# Mutations in a minibinder against 7,8-dihydroneopterin aldolase

The target was 7,8-dihydroneopterin aldolase, a folate biosynthesis enzyme, from a Gammaproteobacteria bacterium. Its site comprised two stretches of chain, one running from a helix into a strand and the other a loop, both mixing acidic and hydrophobic residues.

Target sequence: MRIEIERLRVDATIGAYAEERLIEQTLWLDITLDYEAELATATDTFEHAVDYDALTRRLSAYVKESKFVLIETAAKRCCDFLFESFPVRSVTVVVSKPSALERAETVRAIAQKPDQ

Starting binder, 80 residues: GEESEEEIMEKLRKYLQKLYKNPAEENYKKFMNFFKDKPYLAEIKDYAKRLYRKYLRKKEREEEEGGEGRHRRHRRRHHR

Predicted structure:
Amino acid sequence: MRIEIERLRVDATIGAYAEERLIEQTLWLDITLDYEAELATATDTFEHAVDYDALTRRLSAYVKESKFVLIETAAKRCCDFLFESFPVRSVTVVVSKPSALERAETVRAIAQKPDQ
Amino acid sequence: GEESEEEIMEKLRKYLQKLYKNPAEENYKKFMNFFKDKPYLAEIKDYAKRLYRKYLRKKEREEEEGGEGRHRRHRRRHHR
């Protein structure tokens, strides 16, 4: 089963510049999960499904507390965090930083676990 | 001067956070006026200028998209 969480907003400290360490900037996270959902779908019960509300809440807190420098690091560590914290077969995280460049709409870093 | 370094940094953080959220001319002018006599913050002033220029370019693009007398609003896809 594949679940997509689209445009999760996380306001966090991100970036290497001194001015960026002083503020929170908006990050957009797109999350793709693959997990074994046979029991959940056969029984139509929440108990056997991935709790997306808990996932997004814990991930947001993790990113805020971490104060990452690089969006590459944020994407990789979000994958590690989700893969270790939830019963998923694989996870893909896209971290978008719309403030990264003056002349571009956004910059995105894409990471997955397992890394293949 | 009249303010401690800690007080200046707290004001800097507040003004910069406000400017990041809304880099409109009013907030930009307030930021630049407060920091005009603080040359040691030159890098942060450059960051503020970049935020303001990006805002102006976005506003100019929005005006061009709406300027043909076709009053169809579009979703703000450009914020994603």
């Amino acid at each position: 089963m594949r679940i997509e969480i689209e445009r999760l907003r996380v306001d966090a400290t991100i970036g290497a510049y001194a001015e960026e360490r002083l503020i929170e900037q908006t990050l957009w996270l797109d999350i793709t999960l693959d997990y074994e959902a046979e029991l959940a779908t056969a029984t139509d019960t929440f108990e056997h499904a991935v709790d997306y509300d808990a996932l997004t809440r814990r991930l947001s807190a993790y990113v805020k507390e971490s104060k990452f420098v690089l969006i590459e690091t944020a994407a990789k560590r979000c994958c590690d965090f989700l893969f270790e914290s939830f019963p998923v077969r694989s996870v893909t995280v896209v971290v978008s930083k719309p403030s990264a460049l003056e002349r571009a709409e956004t910059v995105r870093a894409i990471a997955q676990k397992p890394d293949q | 001067g009249e303010e401690s370094e800690e007080e200046i940094m707290e004001k800097l953080r507040k003004y910069l956070q406000k400017l990041y959220k809304n880099p409109a001319e009013e907030n930009y002018k307030k930021f630049m006026n407060f920091f005009k006599d603080k040359p040691y913050l030159a890098e942060i002033k450059d960051y503020a200028k970049r935020l303001y220029r990006k805002y102006l370019r976005k506003k100019e693009r929005e005006e061009e998209e709406g300027g043909e007398g076709r009053h169809r609003r579009h979703r703000r896809r450009h914020h994603r």

Binder helix 1 lay against target residues between E19 and T26, while helix 3 reached both target E19 and the loop from P98 to E105. All structures and binding effects described here were computed, not observed. Each variant was made from the running best and compared with it.

## K54F

The model suggested that K54F lowered affinity, and it was discarded. Binder K54, in helix 3, had hydrogen-bonded to the backbone of target P98, L101 and A104. Phenylalanine, which has no side-chain donor, kept only the packing against target E102, and the pose shifted. The lysine probably anchored this loop.

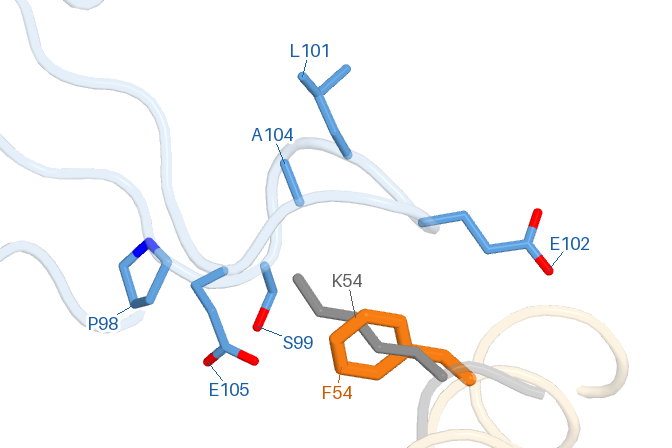
K54F beside target P98, S99, L101, E102, A104 and E105, with the old side chain gray, the new one orange and target residues blue. Dashes in these pictures mark polar contacts in a single prediction; the text counts only contacts that most of the models share.

## L12F and Y20A

L12F with Y20A left a much weaker predicted binder, which could not be placed reliably and was dropped. In helix 1, L12 had contacted target L22, while Y20 had packed against target I23, Q25 and S99 and hydrogen-bonded to the T26 backbone. Losing the tyrosine ring, adding bulk at position 12, or both could have been responsible.

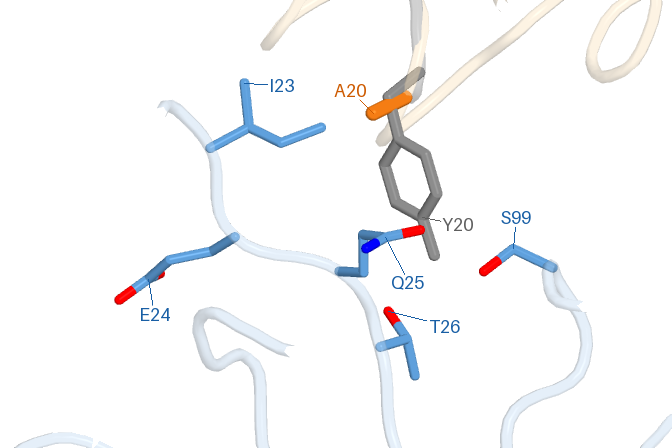
Y20A with target I23, E24, Q25, T26 and S99.

## R57W

With R57W applied, predicted binding stayed flat, so the starting design remained the running best. In helix 3, the arginine's salt bridge and backbone hydrogen bond to target E102 gave way to tryptophan packing against target R103, A104 and E105. The new packing and relief of repulsion from target R103 may have offset the lost polar contacts. Contacts around target E19 also rearranged.

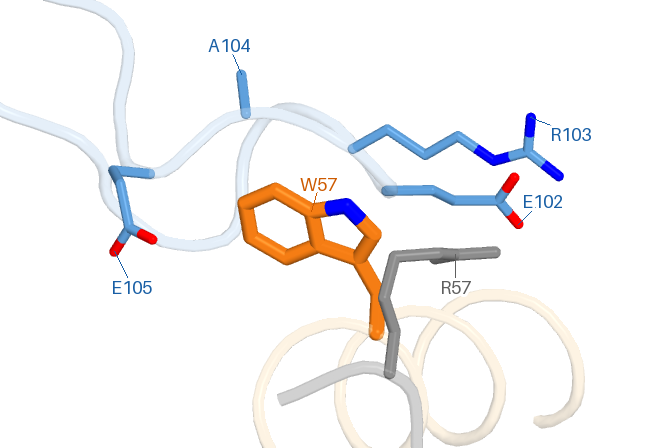
R57W with target E102, R103, A104 and E105.

## L16F and Y20E

The binding prediction for L16F with Y20E was a large loss, and the pair was rejected. No dependable pose emerged. Binder L16 had rested against target E19 and I23, where a ring may have fitted poorly. Glutamate at position 20 removed an aromatic surface and added negative charge near an acidic site. Neither effect was isolated.

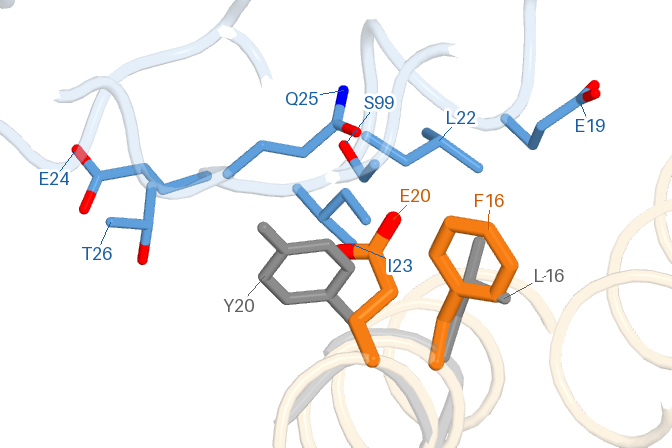
Y20E and L16F laid onto the earlier pose, with target E19, L22, I23, E24, Q25, T26 and S99.

## L16N

The model suggested that L16N left affinity far lower, with the pose again uncertain, so leucine stayed. Asparagine is similar in size but polar, implying that this helix 1 position needed a hydrophobic side chain against target I23.

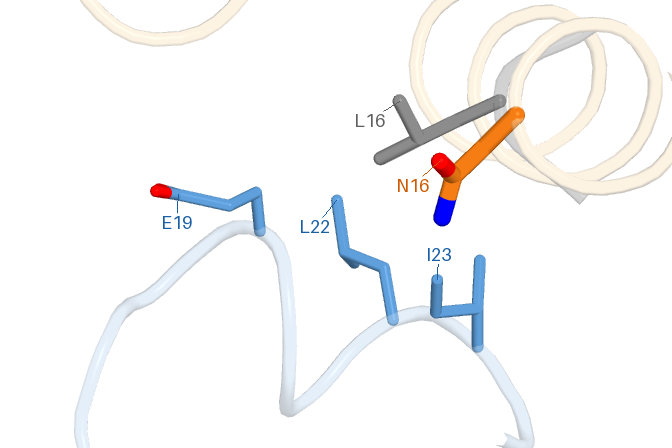
L16N laid onto the earlier pose, with target E19, L22 and I23.

## R50F and H74R

R50F with H74R gave a stronger predicted binder and became the running best. Position 50, in helix 3, traded a salt bridge with target E19 for packing against target L101 and E102. Binder Y47 also gained contact with target E20, and K54 with target S99. Position 74, in the tail, made no lasting contact as either residue, so the new ring was the likelier cause, although it was not tested alone.

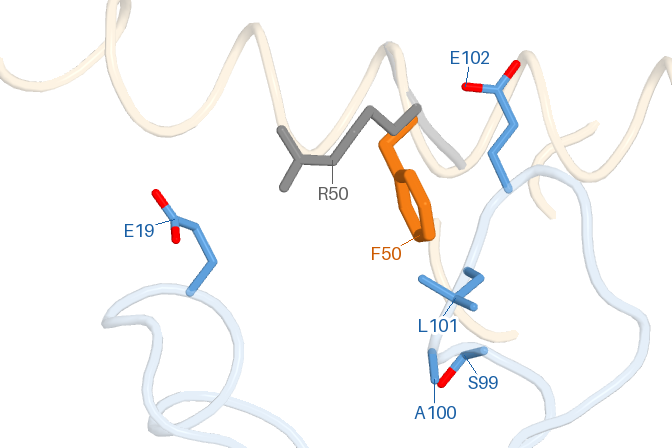
R50F with target E19, S99, A100, L101 and E102.

## L12V

When L12V was applied, predicted binding went up, and the mutation was carried forward. The shorter valine only grazed target L22, against which leucine had packed. The contacts did not explain the gain.

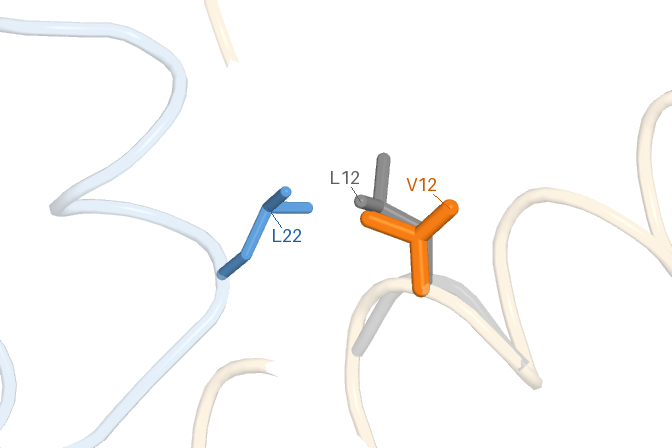
L12V with target L22.

## Y47I and F50Y

The computed result for Y47I with F50Y was a large loss, with no trustworthy pose, and neither was kept. Binder Y47 had covered target E19, E20 and I23, while F50 had lain against target L101 and E102. Isoleucine may have covered too little surface, or the added hydroxyl at position 50 may have been poorly accommodated.

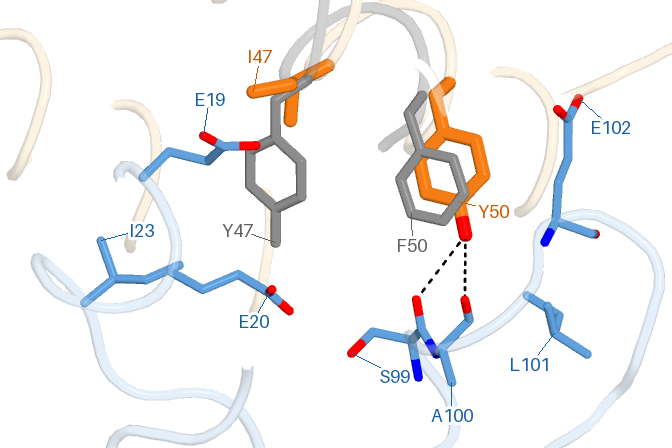
F50Y and Y47I with target E19, E20, I23, S99, A100, L101 and E102.

## E43M

The model suggested that E43M reduced affinity, so glutamate was retained. Binder E43, in helix 3, sat near the like-charged target E19, and removing that repulsion might have been expected to help. Methionine hardly reached E19, however, and binder Y47 lost its packing against target I23, which may have outweighed any benefit.

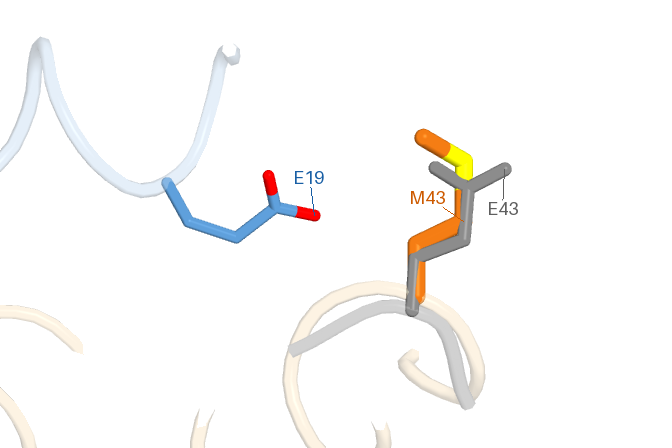
E43M with target E19.

## Q17A and R57K

Q17A with R57K left a weaker predicted binder and was set aside. Binder Q17, in helix 1, had packed against target I23 and hydrogen-bonded to the E24 backbone. Alanine lost the bond and most of that packing, and binder Y47 also lost contact with target I23. Lysine reproduced the arginine's contacts with target E102 and R103, pointing to Q17A as the more probable cause.

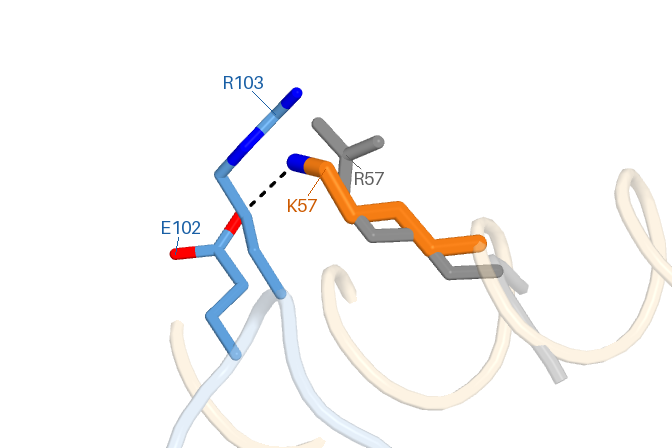
R57K with target E102 and R103.

## R57Y

With R57Y applied, predicted binding held level, and the running best was unchanged. Tyrosine gave up the salt bridge to target E102 but kept packing against target R103 without the charge repulsion, plausibly an even trade.

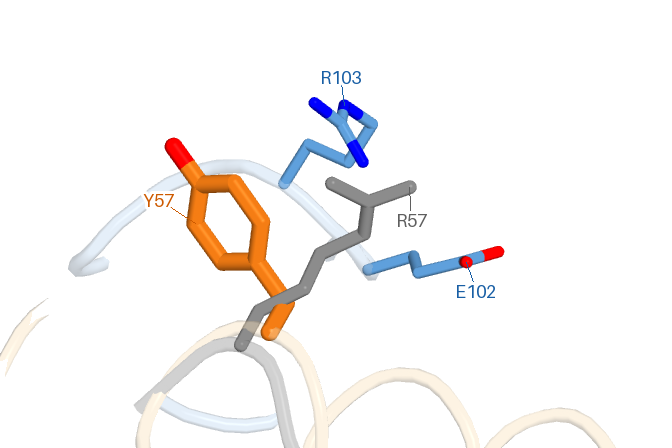
R57Y with target E102 and R103.

## Q17A and F50I

The prediction for Q17A with F50I was a large loss, and both were discarded. Alanine again lost the bond to target E24, while isoleucine contacted target E102 but not L101. Binder Y47 exchanged packing against target I23 for a hydrogen bond to Q25, and binder K54 lost contact with target S99. The steeper drop than with Q17A and R57K suggested that the ring at position 50 mattered.

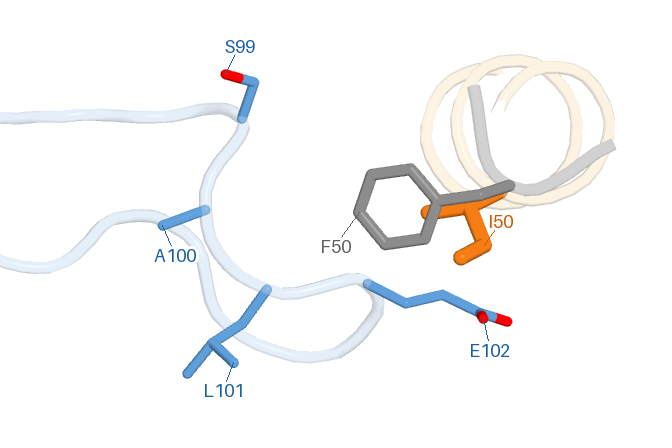
F50I with target S99, A100, L101 and E102.

## R57W in a changed background

The model suggested that R57W now raised affinity, and it joined the running best. As before, tryptophan packed against target R103, A104 and E105, reaching more of the loop than tyrosine had. The binder had acquired R50F, H74R and L12V since the earlier, neutral test. F50 on the same loop may have made the difference, but that was not established.

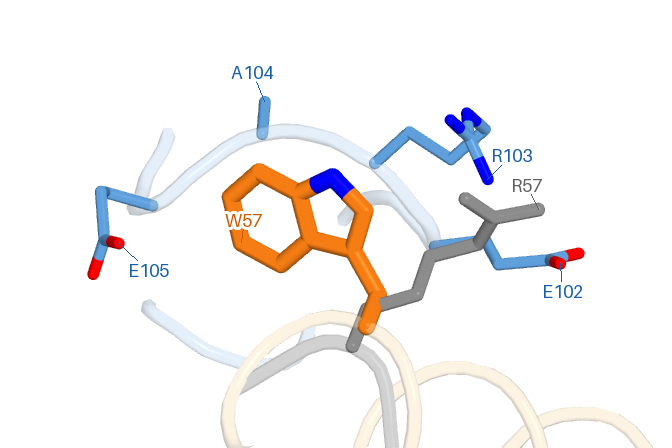
R57W with target E102, R103, A104 and E105.

## F35L and Y47F

F35L with Y47F produced a stronger predicted binder, and both were carried forward. Binder F47 kept the tyrosine's contacts with target E19 and E20 and added I23, which Y47 no longer reached in the running best. Binder I44 lost contact with target E19. Position 35, in helix 2, had no persistent target contact, so any contribution from it was presumably indirect.

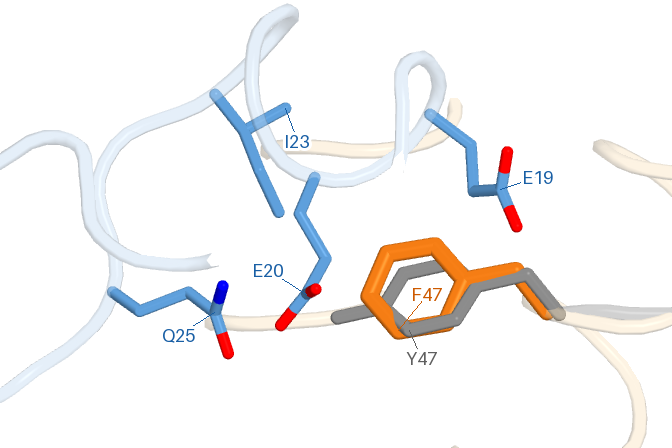
Y47F with target E19, E20, I23 and Q25.

## I44V and K59L

When I44V and K59L were applied, predicted binding stayed flat, and neither was adopted. In helix 3, I44 had packed against target L22, whereas valine only brushed target E19 and L22. Binder R13 also lost its contact with target L22, and position 59 stayed off the interface. Some loosening around L22 appeared tolerable.

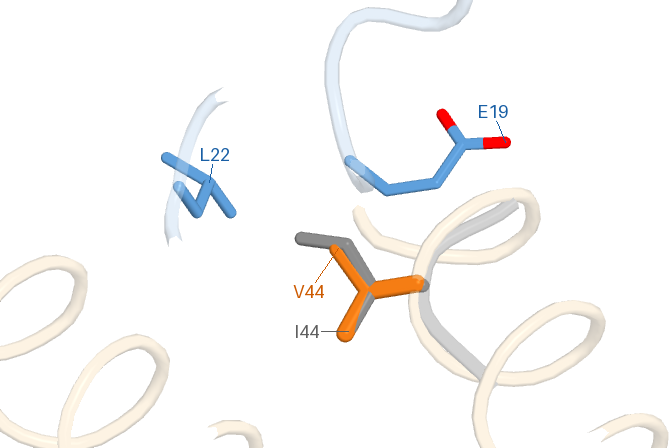
I44V with target E19 and L22.

## F47Y

The binding prediction for F47Y was no appreciable change, so phenylalanine stayed. Tyrosine contacted target E19 and E20 but not I23, while binder Y20 regained contact with target S99. Either ring therefore seemed adequate, and the preceding gain could not be credited to Y47F alone.

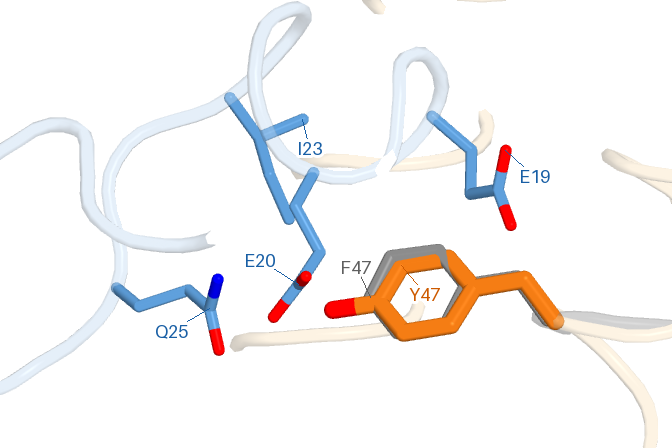
F47Y with target E19, E20, I23 and Q25.

## R75Q

The model suggested that R75Q left affinity about where it was, and it was not kept. Neither side chain at this tail position engaged the target consistently.

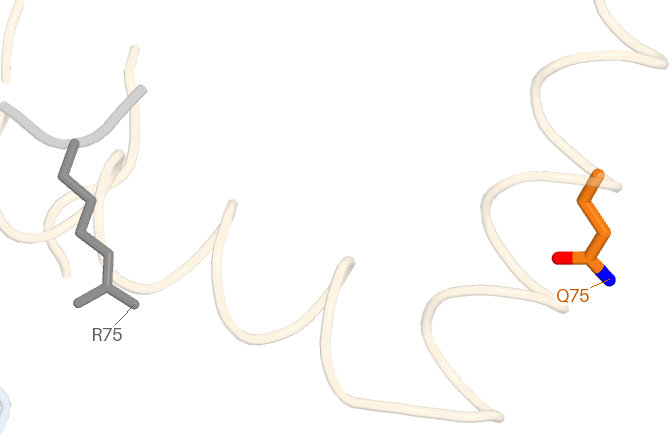
R75Q, with the old binder laid onto the new pose and no target residue near enough to draw.

## G1S

G1S left an equally good predicted binder and was not adopted. The flexible N-terminal position formed no stable target contact as glycine or serine.

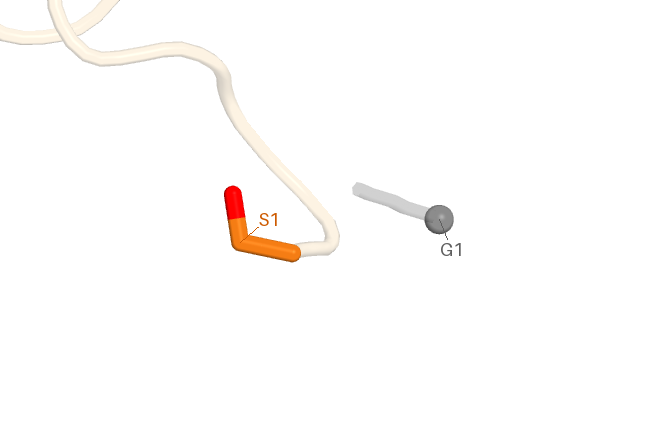
G1S, with the old binder laid onto the new pose and no target residue within drawing range.

## The overall best design

The best design carried L12V, F35L, Y47F, R50F, R57W and H74R. It was predicted to bind far better than the starting design, with a confidently modelled interface.

Final sequence: GEESEEEIMEKVRKYLQKLYKNPAEENYKKFMNFLKDKPYLAEIKDFAKFLYRKYLWKKEREEEEGGEGRHRRRRRRHHR

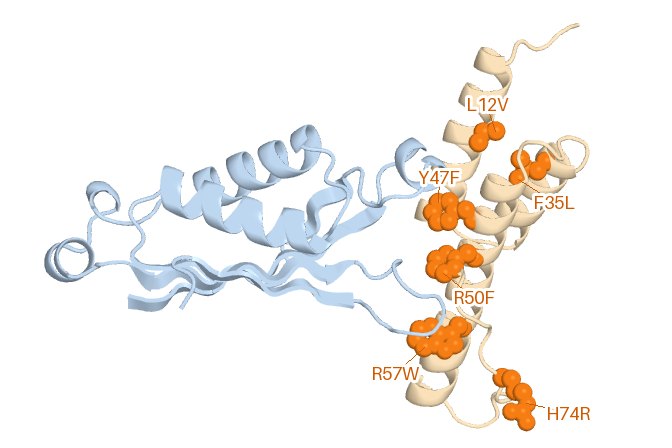
The final complex, with the target pale blue, the binder pale orange and side chains that differ from the start as orange spheres.

## What the predictions favored

Against the target's E19 to T26 stretch, the predictions favored hydrophobic packing on L22 and I23, notably from binder L16, with the smaller valine preferred at position 12. Binder Q17 and Y20 added hydrogen bonds to the target backbone, and position 47 accepted phenylalanine or tyrosine.

Against the target's P98 to E105 loop, they favored lysine at binder position 54 for backbone hydrogen bonds, flanked by phenylalanine at 50 and, in the improved background, tryptophan at 57. Binder R53 and R61 kept salt bridges to target E102 and E105, although neither was varied.

The predictions disfavored asparagine at binder position 16, phenylalanine at 54 and methionine at 43. Paired mutations also argued, less conclusively, against shortening Q17, removing the ring at 20 or 47, or replacing F50 with isoleucine or tyrosine.